# A nanobody against an actinomycete histidine kinase

The target is a histidine kinase from Actinomycetes, possibly a single domain of it.

Target sequence: MQASSLSTSVEEPHGLAAAVENLSGRSALPVTVDIRLPRRLPLSVETTAYFVIAEALTNAAKHSEANRTEVHARLHTDILALSISDDGVGGATPEAGTGLIGLADRVAVADGRLRISSPQGGPTLLRVESPCR

Starting nanobody, numbered sequentially rather than by an antibody scheme: QVQLVESGGGLVQAGGSLRLSCAASGSISSDNTRGWYRQAPGKQRELVATIDSGGSTKYADSVKGRFTISRDNAKNTVYLQMNSLKPEDTAVYYCRHLQWADNILEEYWGQGTQVTVSS

Every structure and binding outcome here is a prediction drawn from a modelled interface, and none is a measurement.

## CDR3 along the target's helix and strand

The first candidate changes binder Arg96 to Tyr, which is predicted to weaken the association greatly relative to the starting design. Arg96, in CDR3, forms a salt bridge with Asp105 on a target helix, whereas the variant cannot be placed reliably on the target. Tyrosine has no positive charge to offer the aspartate, so loss of that pairing is a likely cause. Arg96 stays.

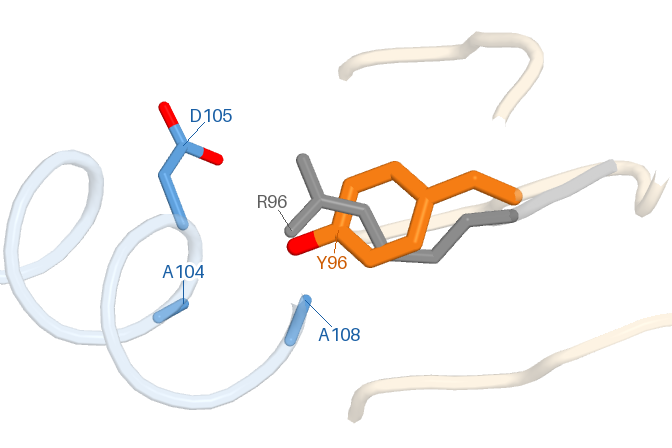
Arg96 to Tyr, laid onto the earlier design's pose near target Ala104, Asp105 and Ala108, with the old side chain gray, the new one orange and target residues blue. The close-ups each come from a single predicted structure, whose polar contacts are dashed; only those that persist from model to model count as bonds in the text.

The next candidate carries Ile104 to Trp in the binder, and its computed binding is far weaker than that of the best design so far. Ile104 rests against Ser117 on a target strand. With tryptophan, no dependable binding arrangement emerges, perhaps because the broad indole ring fits poorly there. Isoleucine is kept.

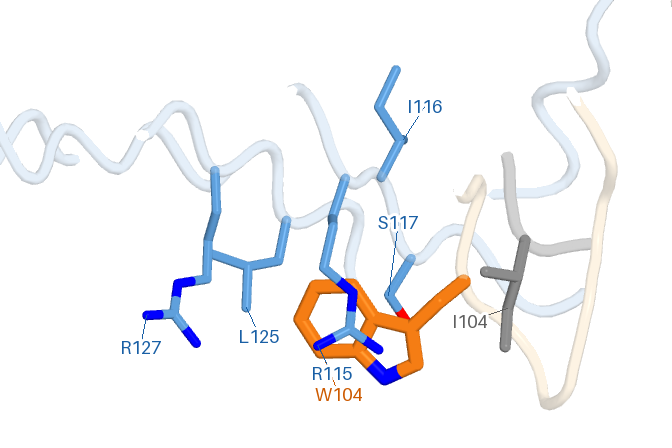
Ile104 to Trp, with target Arg115, Ile116, Ser117, Leu125 and Arg127.

The binder containing Leu105 to Ile is predicted to bind much more loosely. Leu105 packs against target Ile116, and their backbones share a hydrogen bond. The isoleucine variant yields no trustworthy model of the complex. The two side chains are equally large and both hydrophobic, which suggests that shape matters: isoleucine branches closer to the backbone and may disturb the pairing. Leucine remains.

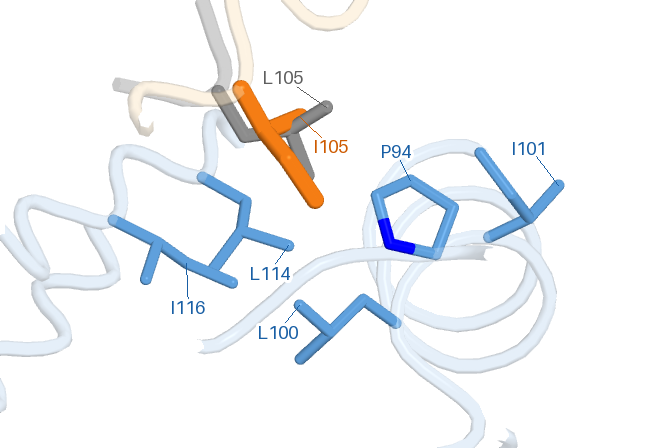
Leu105 to Ile, with target Pro94, Leu100, Ile101, Leu114 and Ile116.

Changing binder Asn103 to Gly shifts predicted binding favorably. Glycine preserves the backbone hydrogen bond to target Ser118 but gives up asparagine's packing against that residue and target Pro119. Elsewhere, binder Lys58 gains a salt bridge with target Asp105, while binder Ile104 and Trp109 lose their packing on target Ser117 and Arg113, respectively. The gain may reflect a resettling of the interface, since the local contacts do not explain it. Gly103 is carried forward.

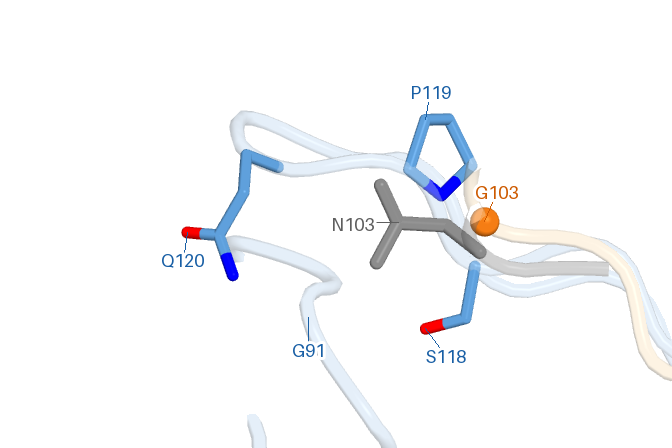
Asn103 to Gly, with target Gly91, Ser118, Pro119 and Gln120.

For binder Arg96 to Lys, the calculation gives far weaker binding. Lysine retains the positive charge, yet the complex with its salt bridge to target Asp105 is no longer modelled with confidence. Taken with the tyrosine result, this suggests that the site depends on arginine's reach and its flat guanidinium group, which can donate hydrogen bonds to both carboxylate oxygens. Arginine is retained.

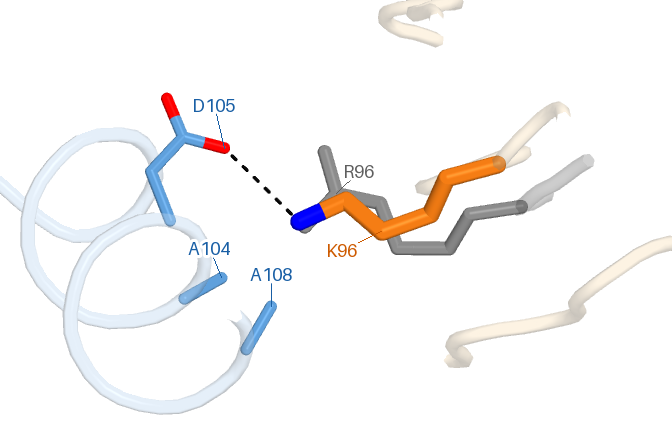
Arg96 to Lys, with target Ala104, Asp105 and Ala108.

## Between helix and strand

Relative to the best design so far, binder Glu107 to Met strengthens the predicted association. Glutamate only grazes the target where the helix lies beside the strand. Methionine packs against target Ala104, Val107, Ala108 and Leu114, and its backbone hydrogen-bonds to that of Leu114. A flexible, nonpolar side chain plausibly suits this hydrophobic patch better than a carboxylate.

Other contacts shift too. Binder Arg45 now packs on target Val109 and Asp111, and binder Ile104 on target Arg115, while binder Tyr37, Leu47 and Lys58 lose their contacts with target Asp105. Met107 joins Gly103 in the best design so far.

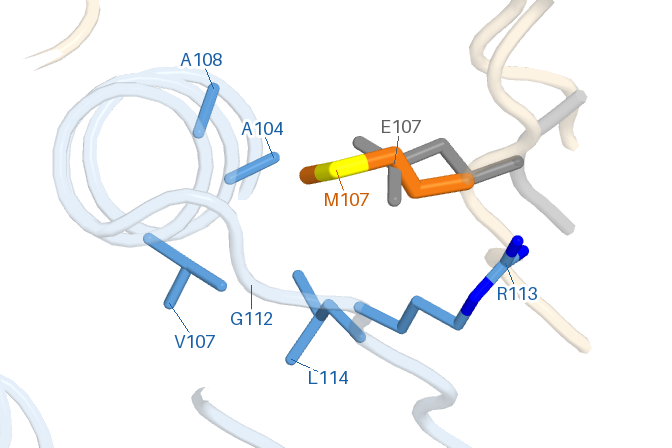
Glu107 to Met, with target Ala104, Val107, Ala108, Gly112, Arg113 and Leu114.

With binder Met107 changed to Gln, modelled binding is far weaker than that of the best design so far. Glutamine keeps the backbone bond to target Leu114 and adds a hydrogen bond to the backbone of target Gly112, but the hydrophobic packing disappears. Since glutamate and glutamine both trail methionine, the advantage seems to come from covering nonpolar surface, beyond simply removing a charge. Methionine stays.

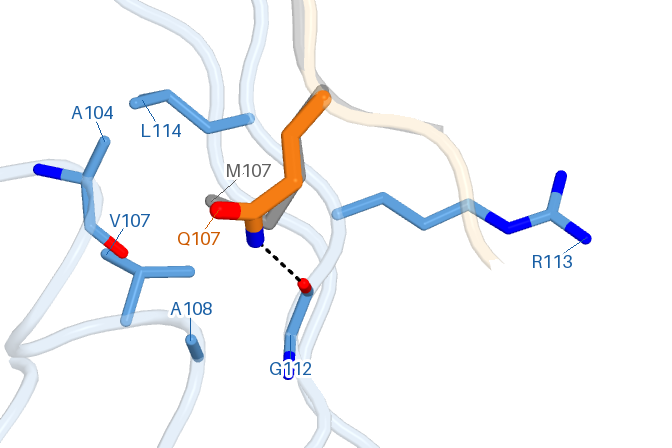
Met107 to Gln, with target Ala104, Val107, Ala108, Gly112, Arg113 and Leu114.

## CDR1 and the CDR3 strand

The candidate containing binder Arg34 to Met is expected to bind about as tightly as before. Neither side chain at this CDR1 position makes a persistent contact with the target, which probably explains why removing a charge matters so little. Arg34 is left in place.

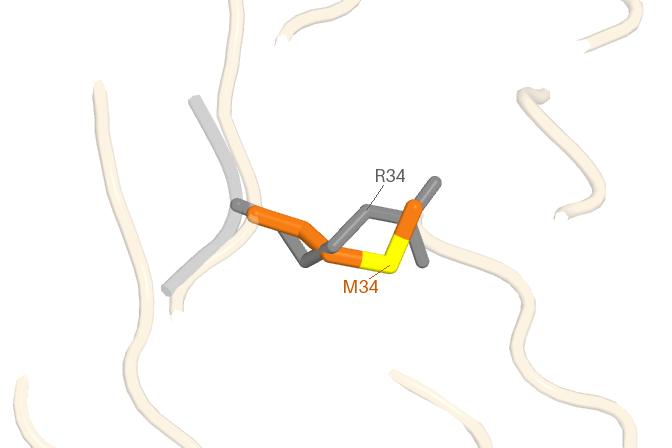
Arg34 to Met, with no target residue close enough to be drawn.

Placed in the best design so far, binder Leu105 to Glu shifts predicted binding very unfavorably. Leucine here packs against target Leu100 and Ile116 and maintains the backbone bond to Ile116. The glutamate variant has no convincing bound position, plausibly because burying a carboxylate among hydrocarbon side chains is costly. With the isoleucine result, this points to a need for both nonpolar character and the right shape. Leu105 is kept.

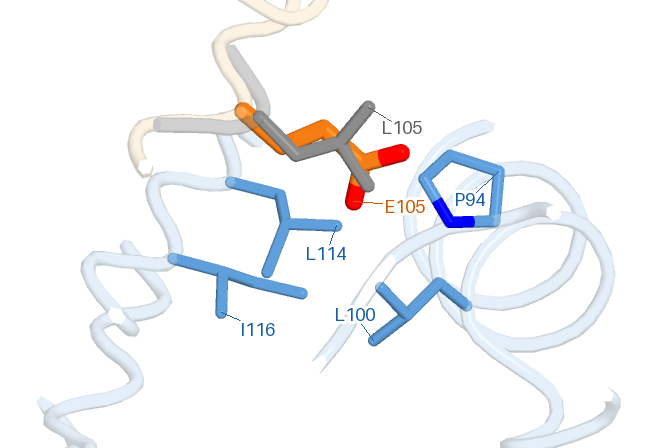
Leu105 to Glu, with target Pro94, Leu100, Leu114 and Ile116.

Computed binding for binder Tyr108 to Trp is essentially unaltered. Tyrosine just brushes target Arg113, and tryptophan finds no lasting contact. Although this position follows Met107 directly, its side chain appears to contribute little, and tyrosine remains.

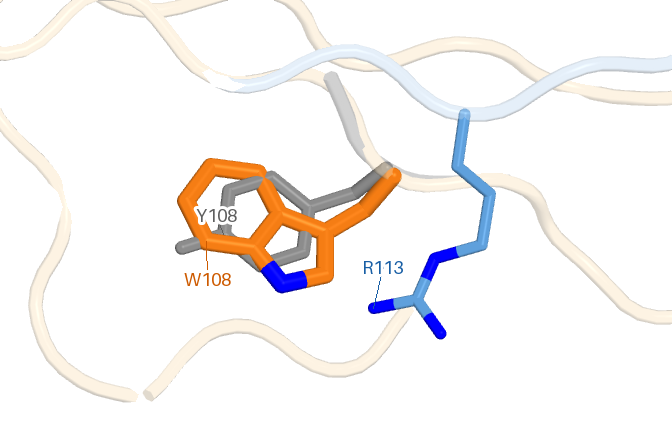
Tyr108 to Trp, with target Arg113.

Relative to the best design so far, binder Glu106 to Gln leaves the predicted association about the same. Glutamate packs against target Arg115 and forms a salt bridge with it. Glutamine keeps the packing and makes a hydrogen bond instead. A neutral polar partner therefore seems sufficient for this arginine, showing that salt bridges need not be equally important. Glu106 stays.

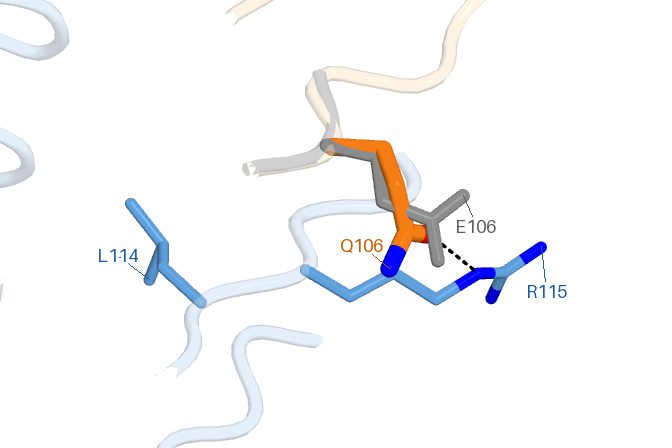
Glu106 to Gln, with target Leu114 and Arg115.

The binder Gly103 to Trp variant has modelled binding on par with that of the best design so far. Tryptophan retains the backbone bond to target Ser118 and packs against target Gly91, Thr93, Ser118, Pro119 and Gln120. Binder Leu105 also gains contact with target Ile101, while binder Trp100 loses target Ala92.

The added contacts bring no clear benefit. Because the smallest and largest side chains fare alike, size alone cannot explain glycine's earlier advantage over asparagine. Glycine is retained.

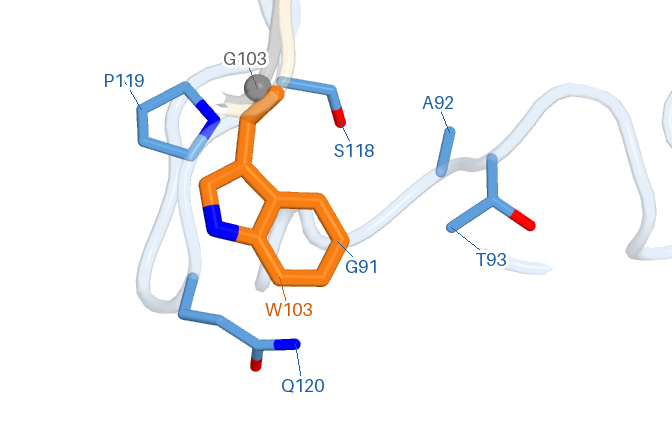
Gly103 to Trp, with target Gly91, Ala92, Thr93, Ser118, Pro119 and Gln120.

The sequence containing binder Ile104 to Tyr is predicted to bind more loosely. Isoleucine now lies against both Arg115 and Ser117 of the target, whereas tyrosine packs on only Ser117. Binder Leu105 gains packing on target Leu114, evidently without making up the difference. Both aromatic substitutions thus fall short, suggesting that a compact aliphatic side chain sits better on this face of the strand. Ile104 remains.

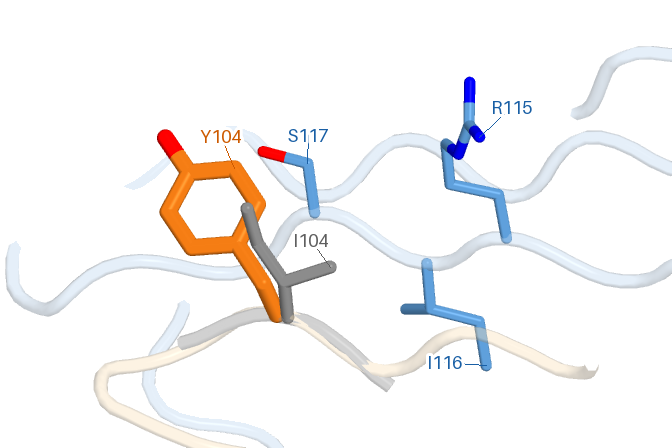
Ile104 to Tyr, with target Arg115, Ile116 and Ser117.

## Around the target's Leu100 and Ile101

Introducing binder Thr33 to Ile shifts computed binding favorably. Threonine at this CDR1 position has no steady partner, whereas isoleucine packs against Ile101 on the target helix. Exchanging a hydroxyl for a longer hydrocarbon branch probably helps cover this nonpolar residue.

Binder Trp100 also gains packing on target Ile101 and a hydrogen bond to target Glu95, while leaving target Ala92 and Thr93. Binder Leu105 picks up target Pro94, and binder Met107 loses target Ala104. These adjustments may contribute to the result. Ile33 is carried forward.

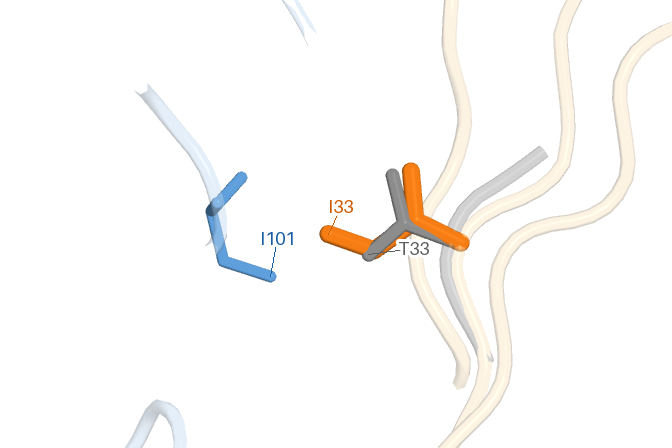
Thr33 to Ile, with target Ile101.

For binder Leu105 to Glu, now alongside Ile33, the calculation again gives far weaker binding. Leucine is surrounded by target Pro94, Leu100, Leu114 and Ile116 and keeps its backbone bond to Ile116. Glutamate once more produces no reliable complex, consistent with a hydrophobic site that accommodates charge poorly. Leucine stays.

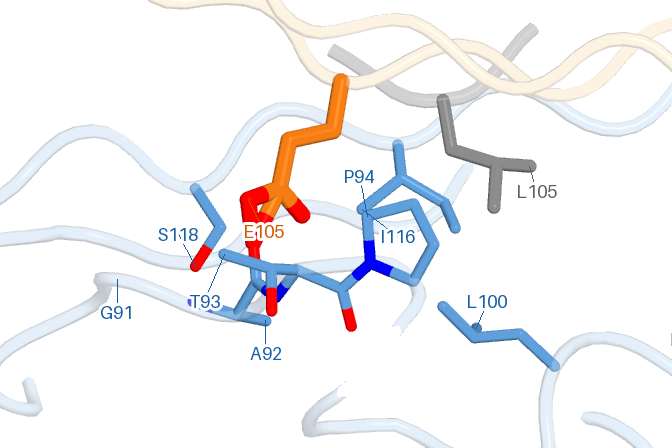
Leu105 to Glu in the design containing Ile33, with target Gly91, Ala92, Thr93, Pro94, Leu100, Ile116 and Ser118.

## The assembled interface

The best design overall combines Thr33 to Ile, Asn103 to Gly and Glu107 to Met. It is predicted to bind far better than the starting nanobody, and its interface is modelled with confidence.

Final sequence: QVQLVESGGGLVQAGGSLRLSCAASGSISSDNIRGWYRQAPGKQRELVATIDSGGSTKYADSVKGRFTISRDNAKNTVYLQMNSLKPEDTAVYYCRHLQWADGILEMYWGQGTQVTVSS

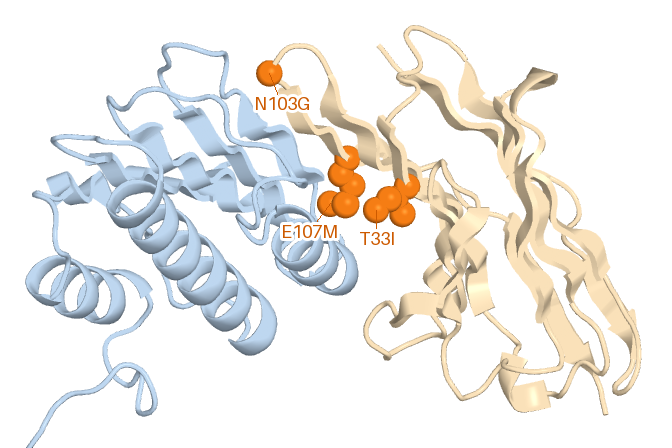
The whole final complex, with the target pale blue, the binder pale orange and side chains that differ from the start shown as orange spheres.

The predictions favor a CDR3 that runs along the target's strand, with binder positions 103, 105 and 107 forming backbone hydrogen bonds to target Ser118, Ile116 and Leu114. They favor nonpolar side chains around this pairing: leucine at 105 and methionine at 107 between helix and strand, isoleucine at 104 across target Arg115 and Ser117, and isoleucine at 33 against target Ile101. Target Asp105 is best served by arginine at binder position 96.

Binder Leu98 and Trp100 add packing, and framework residues Tyr37, Gln39, Gln44, Arg45 and Trp109 contact the target from Ala108 to Arg113, though none of these binder positions is varied here. The substitutions at 34, 106 and 108 make little predicted difference, and 103 accepts glycine or tryptophan about equally. The predictions argue against tyrosine or lysine at 96, large aromatic rings at 104, isoleucine or glutamate at 105, and glutamate or glutamine at 107.